Target, the bacterial arsenical resistance operon repressor ArsD: MKIEFYEPAMCCTTGLCGPSVDERLVRLNEDLRRLQAEEPGITVERYAINQRPFKFRDNADVYKLVTANGKKILPVTTVDGKVVKTRNYPSYDEMRAELDRGTHES

Starting binder, a nanobody numbered sequentially along its chain: QVQLQESGGGSVQAGGSLKLSCAASGRTSGLDVFGWFRQAPGQDREFVATIDRSGSTDYADSVKGRFTISRDNAKNTGYLQMNSLKPEDTAVYYCAAARYEDGETLRLDPYWGQGTQVTVSS

The site combines a target loop, Ile49 to Arg52, with helical residues including Pro53, Phe54, Arg57 and Tyr63, and extends to Lys71. All structures and outcomes here are computed predictions, untested by experiment. Each variant mutates the reference, the best binder so far, initially the starting nanobody.

Q: In CDR3, Asp102 has no steady contact, while Pro110 lies against target Phe54 and Arg57. What does Asp102→Glu/Pro110→Phe do?

A: It is expected to enhance affinity greatly and becomes the reference. Glu102 reaches target Lys71, and Phe110 adds target Pro53 to proline's contacts. Longer reach and a broader nonpolar surface may both help.

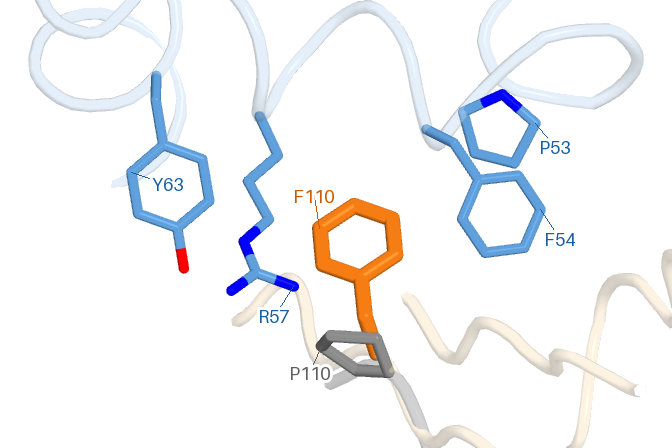
Pro110→Phe near target Pro53, Phe54, Arg57 and Tyr63, with the old side chain gray, the new orange and the target blue. The close-ups each come from a single predicted structure, whose polar contacts are dashed; a bond that most other predictions lack is treated as absent in the text.

Q: Val33, in CDR1, touches target Asn50 and Pro53. What about Val33→Leu?

A: Affinity is expected to fall sharply. Leucine contacts target Pro53 and Phe54, while binder Thr50 and Asp52 lose their hydrogen bonds. The extra bulk probably displaces neighboring CDR2.

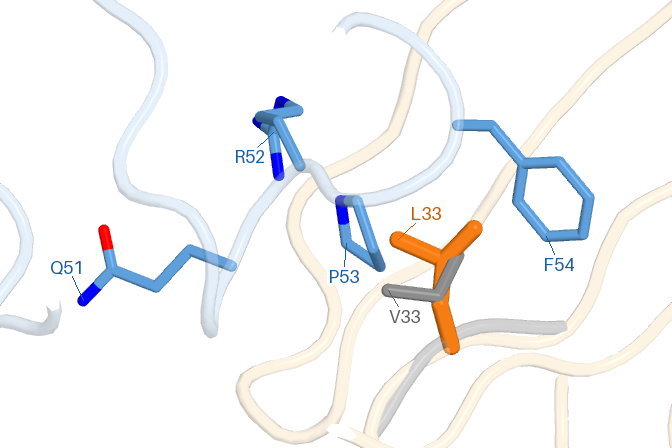
Val33→Leu near target Gln51 to Phe54, with the old binder laid onto the new pose.

Q: CDR2's Thr50 and Asp52 hydrogen-bond to target Gln51's backbone and Asn50, respectively. Ala97 grazes target Phe54, and Phe110 covers Pro53, Phe54 and Arg57. How does Thr50→Asn/Asp52→Ser/Ala97→Thr/Phe110→Gln fare?

A: It is expected to reduce affinity. Both original hydrogen bonds go, though Ser52 makes one to target Gln51, and Gln110 loses target Pro53. Either the polar or the aromatic losses could be responsible.

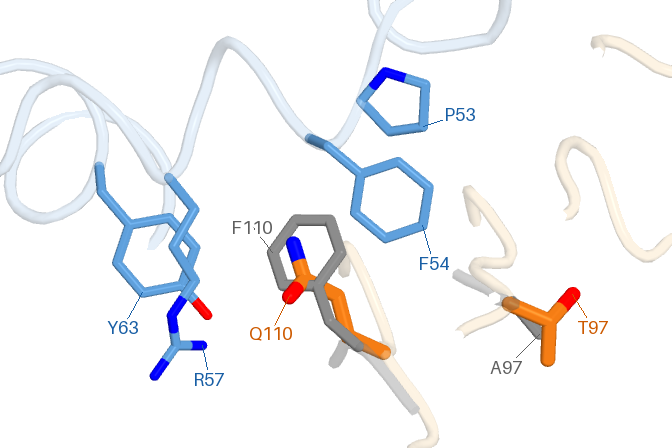
Phe110→Gln and Ala97→Thr near target Pro53, Phe54, Arg57 and Tyr63.

Q: CDR3's Leu108 rests on target Phe56 and Tyr63, its backbone hydrogen-bonding to the latter. What follows from Leu108→Lys?

A: The mutation is expected to reduce affinity greatly. Lysine keeps no steady contact, plausibly because its charge is costly to bury in this hydrophobic patch.

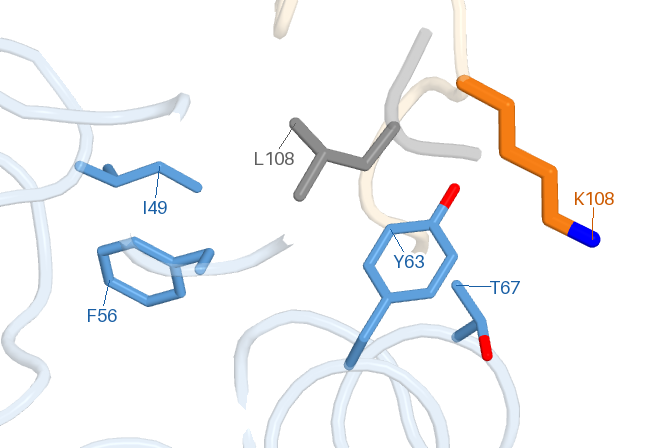
Leu108→Lys near target Ile49, Phe56, Tyr63 and Thr67.

Q: Ser56 brushes target Cys11 and Gln51, Glu102 meets Lys71, Thr105 meets Ala68, and Phe110 covers the target's Phe54 patch. What of Ser56→Arg/Glu102→Tyr/Thr105→Ala/Phe110→Trp?

A: A large drop in affinity is expected. No reliable binding arrangement emerges, so contacts cannot identify the cause.

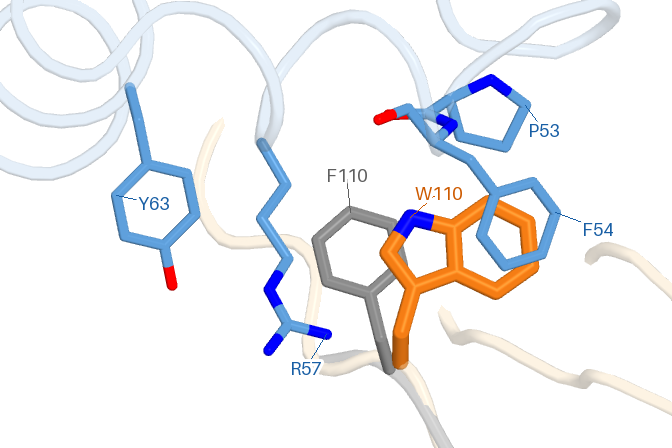
Phe110→Trp near target Pro53, Phe54, Arg57 and Tyr63, with the variant laid onto the earlier pose.

Q: Leu108 sits by target Phe56 and Tyr63, and Phe110 by Pro53, Phe54 and Arg57. What happens with Leu108→Tyr/Phe110→Tyr?

A: The pair is expected to reduce affinity sharply, and the binder's placement becomes uncertain. A rigid ring at 108 may crowd the interface, though this variant cannot separate the mutations.

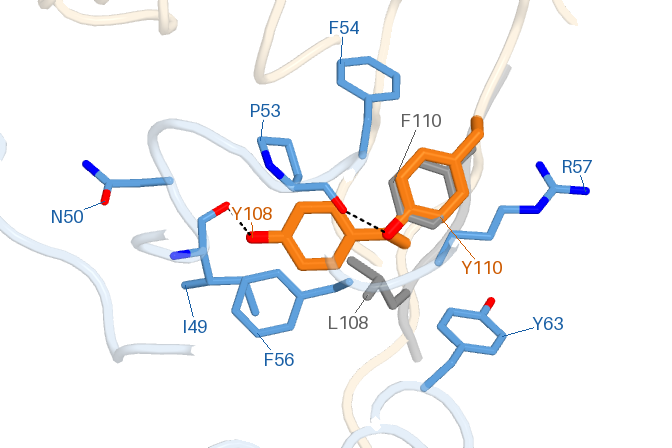
Leu108→Tyr and Phe110→Tyr near target Ile49, Pro53, Phe54, Phe56, Arg57 and Tyr63.

Q: CDR3's Thr105 leans on target Ala68. What does Thr105→Gly bring?

A: This is expected to enhance affinity, and it becomes the reference. Glycine only skims target Val66 to Gly70, so added packing is an unlikely explanation. Its small size and backbone freedom may let the loop settle.

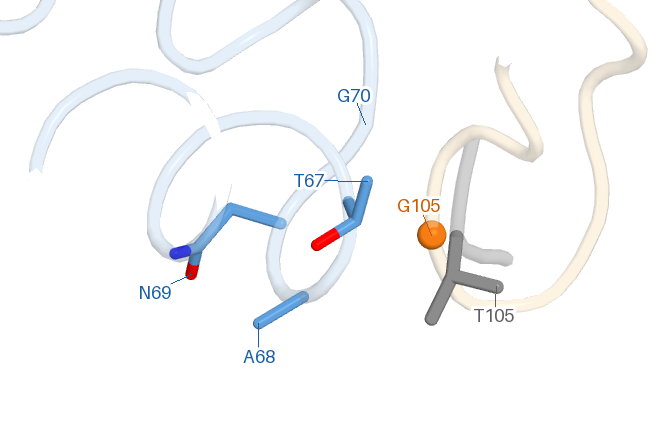
Thr105→Gly beside target Thr67 to Gly70.

Q: Val33 touches target Asn50 and Pro53, Tyr100 touches Ile49, Asn50 and Lys71, Glu102 bonds to Lys71's backbone, and Phe110 covers the Phe54 patch. How about Val33→His/Tyr100→Leu/Glu102→Tyr/Phe110→Trp?

A: Expected affinity drops steeply, with no dependable pose to inspect. Tyr102 and Trp110 have now appeared together twice with this result, but neither is isolated.

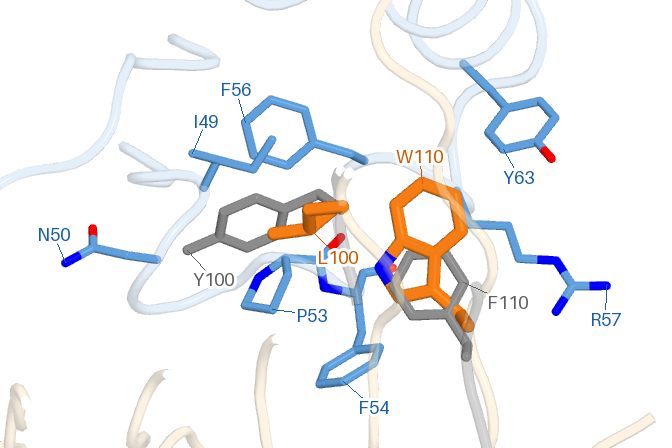
Phe110→Trp and Tyr100→Leu near target Ile49, Asn50, Pro53, Phe54 and Arg57.

Q: CDR3's Arg107 has no lasting target contact. What comes of Arg107→Lys?

A: Affinity is expected to stay about the same, so the reference stands. Lysine keeps the charge and likewise stays clear of the target.

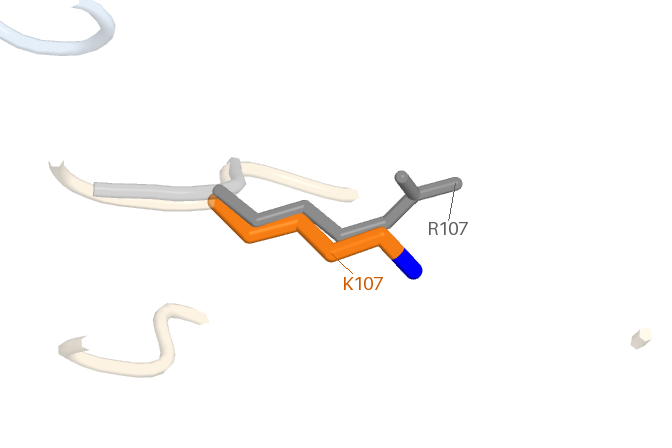
Arg107→Lys, with no target residue close enough to draw.

Q: CDR1's Ser29 makes no steady contact, and Leu108 now touches target Tyr63. What about Ser29→Gly/Leu108→Met?

A: Little change in affinity is expected, and neither mutation is kept. Gly29 stays off the target, while Met108 reaches target Ile49, Phe56 and Tyr63. A flexible hydrophobic chain seems to fit, without its added contacts bringing a gain.

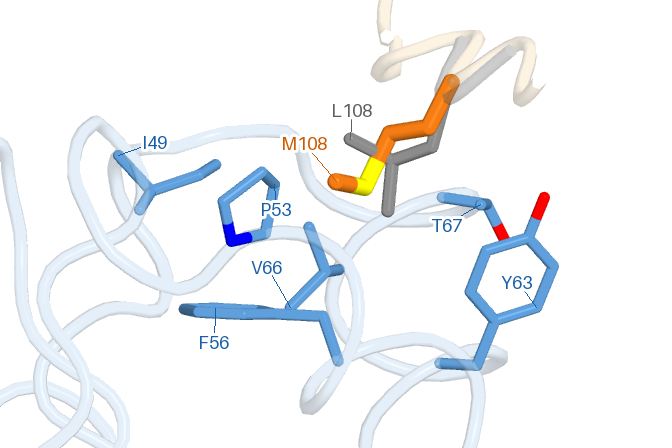
Leu108→Met near target Ile49, Phe56, Tyr63 and Val66.

Q: Binder Thr50 and Asp52 bond to target Gln51 and Asn50, Gly105 skims the target around Ala68, and Phe110 covers its Phe54 patch. What does Thr50→Asp/Asp52→Pro/Gly105→Thr/Phe110→Ser do?

A: It is expected to reduce affinity, and the pose shifts. Asp50 forms a salt bridge with target Arg52, and Ser110 hydrogen-bonds to target Arg57. These apparently cannot offset the lost CDR2 bonds, aromatic packing and glycine.

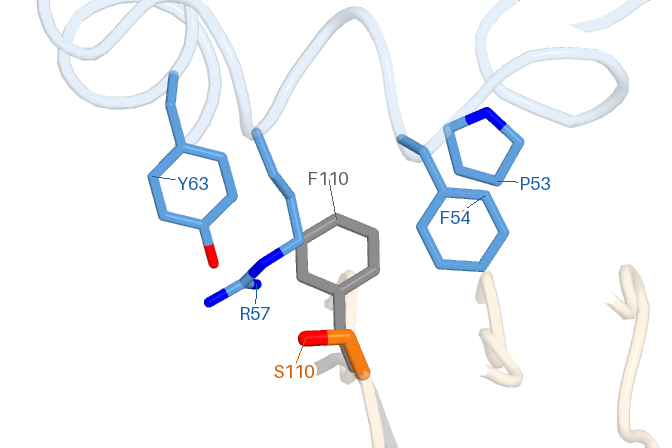
Phe110→Ser near target Pro53, Phe54, Arg57 and Tyr63.

Q: In CDR3, Ala97 grazes target Phe54 and Gly105 skims Val66 to Gly70. What results from Ala97→Leu/Gly105→Leu?

A: Lower affinity is expected. Neither leucine gains a firm contact, the binder moves, and its Asp52 loses target Asn50. Bulk at either position may reshape CDR3.

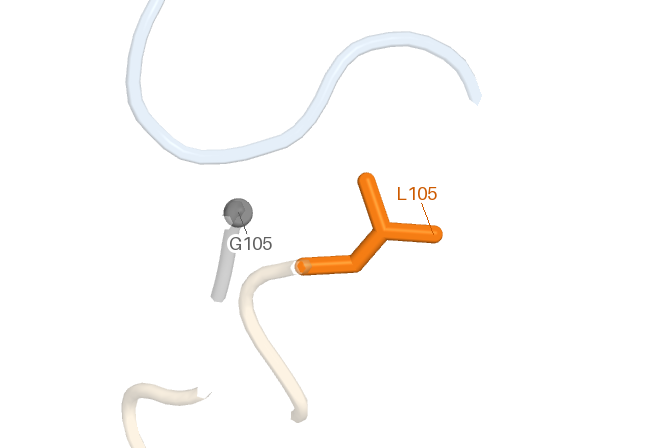
Gly105→Leu, with the old binder laid onto the new pose and no target residue close enough to draw.

Q: With Ala97 only just reaching target Phe54, what does Ala97→Glu do alone?

A: It is expected to reduce affinity. Glutamate is equally peripheral, yet the pose shifts and binder Thr50 loses its bond to target Gln51. The effect is probably indirect, perhaps through the base of CDR3.

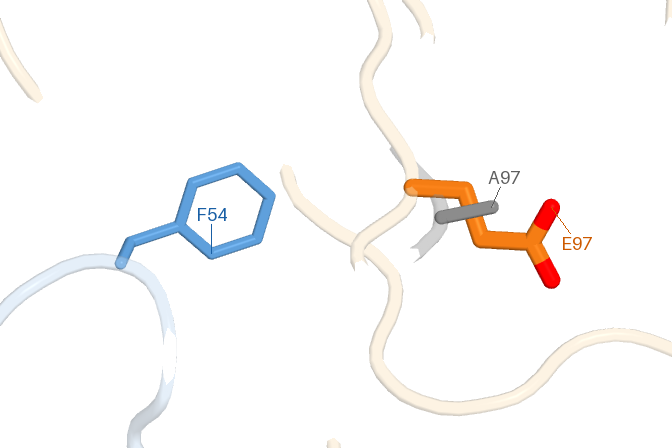
Ala97→Glu near target Phe54.

Q: CDR2's Asp58 touches target Gln51. In CDR3, Ala98 meets target Pro53 and Phe54, Tyr100 meets Ile49, Asn50 and Lys71, and Leu108 meets Tyr63. How does Asp58→Asn/Ala98→Val/Tyr100→Phe/Leu108→Met fare?

A: The set is expected to enhance affinity and becomes the reference. Asn58 and Val98 keep their partners, Phe100 lies on target Ile49 and Pro53, Met108 adds target Val66, and Glu102 forms a salt bridge with target Lys71. Snugger hydrophobic packing is plausible, but no single mutation can be credited.

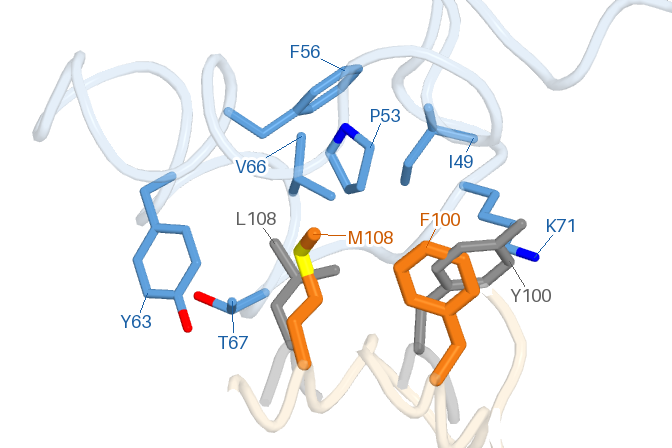
Leu108→Met and Tyr100→Phe near target Ile49, Pro53, Tyr63, Val66 and Lys71.

Q: Binder Phe34, Ser54 and Arg99 lack steady contacts, and Glu104 brushes target Ala68 to Gly70. What about Phe34→Met/Ser54→Gly/Arg99→Glu/Glu104→Pro?

A: Affinity is expected to hold roughly level, and the reference stays. Pro104 also only brushes the target and the rest remain apart, which probably explains the tolerance.

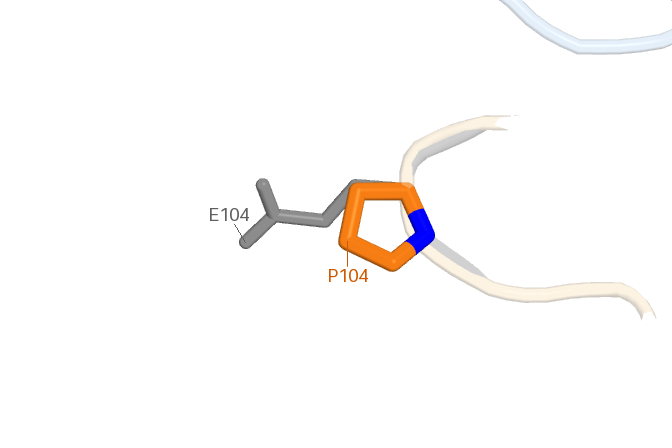
Glu104→Pro, with no target residue close enough to draw.

Q: Val33 still sits against target Asn50 and Pro53. What does Val33→His do by itself?

A: It is expected to reduce affinity greatly. Histidine hydrogen-bonds to target Asn50's backbone, but binder Asp52 loses its own bond to that residue. As with leucine, a larger side chain seems to disturb CDR2.

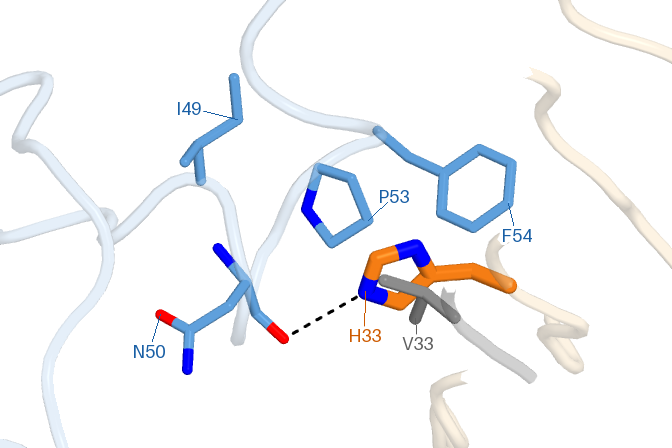
Val33→His near target Ile49, Asn50, Pro53 and Phe54.

Q: Asn58 touches target Gln51, Phe100 touches Ile49 and Pro53, Gly105 skims Thr67 to Gly70, and Met108 touches Tyr63 and Val66. What follows from Asn58→Ser/Phe100→Tyr/Gly105→Arg/Met108→Leu?

A: Expect reduced affinity. Tyr100 bonds to target Ile49's backbone but leaves Pro53, Arg105 rests on target Ala68, and both Leu108 and Leu106 lack contact with target Val66. Thinner hydrophobic packing and the loss of glycine may both contribute.

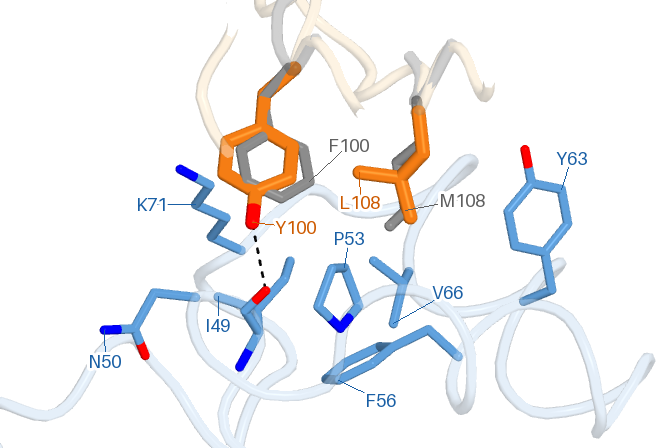
Met108→Leu and Phe100→Tyr near target Ile49, Pro53, Tyr63 and Val66.

Q: Phe110 now contacts target Pro53, Phe54, Arg57 and Tyr63. What about Phe110→Tyr alone?

A: Affinity is expected to be essentially unchanged, so phenylalanine stays. Tyrosine loses target Tyr63 but keeps the other partners and hydrogen-bonds to Pro53's backbone. This points toward Tyr108 as the problem in the earlier double-tyrosine variant, though the background differs.

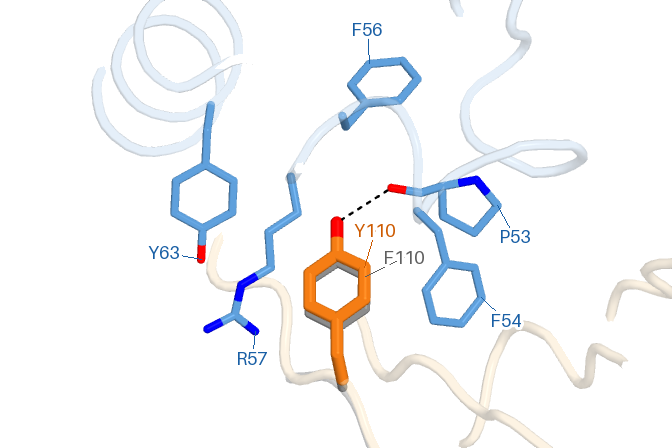
Phe110→Tyr near target Pro53, Phe54, Phe56, Arg57 and Tyr63.

Q: Binder Thr50 touches target Gln51 and hydrogen-bonds to its backbone. What does Thr50→Tyr do?

A: A large reduction in affinity is expected. The ring spreads across target Gln51 to Phe54, but the hydrogen bond disappears. Threonine's short reach to that backbone seems to matter more than contact area.

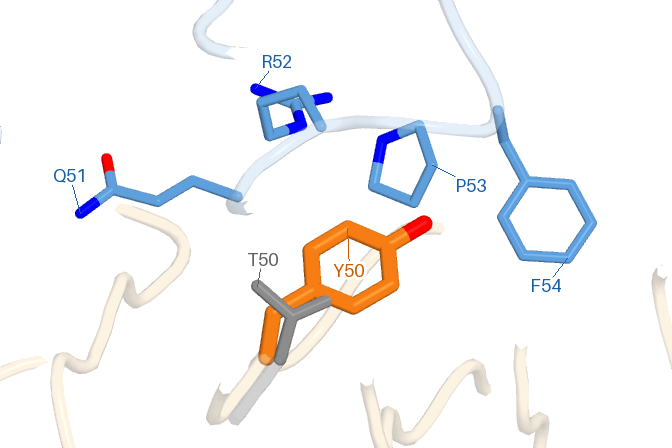
Thr50→Tyr near target Gln51, Arg52, Pro53 and Phe54.

The best design overall is expected to bind far more tightly than the start. It carries Asp58→Asn/Ala98→Val/Tyr100→Phe/Asp102→Glu/Thr105→Gly/Leu108→Met/Pro110→Phe.

Final sequence: QVQLQESGGGSVQAGGSLKLSCAASGRTSGLDVFGWFRQAPGQDREFVATIDRSGSTNYADSVKGRFTISRDNAKNTGYLQMNSLKPEDTAVYYCAAVRFEEGEGLRMDFYWGQGTQVTVSS

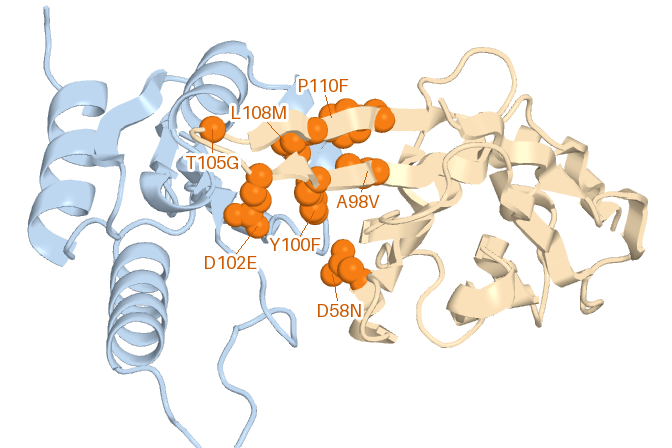
The final complex, with the target pale blue, the binder pale orange and side chains that differ from the start as orange spheres.

The predictions favor nonpolar cover for target Ile49, Pro53 and Phe54: Val98, Phe100 and phenylalanine or tyrosine at 110, supported by framework Phe37 and Trp112. Target Tyr63 suits leucine or methionine at binder position 108, and target Lys71 pairs with Glu102. Along the target's Asn50 and Gln51, they favor short hydrogen-bonding side chains, the binder's Asp52 and Thr50, with compact Val33 nearby. Glycine is preferred at 105 and alanine at 97.

They argue against enlarging binder positions 33 or 50, placing a charge at 97 or 108, and, less certainly, putting a ring at 108 or combining Tyr102 with Trp110. On this target, a new contact is seldom predicted to repay the loss of CDR2's hydrogen bonds.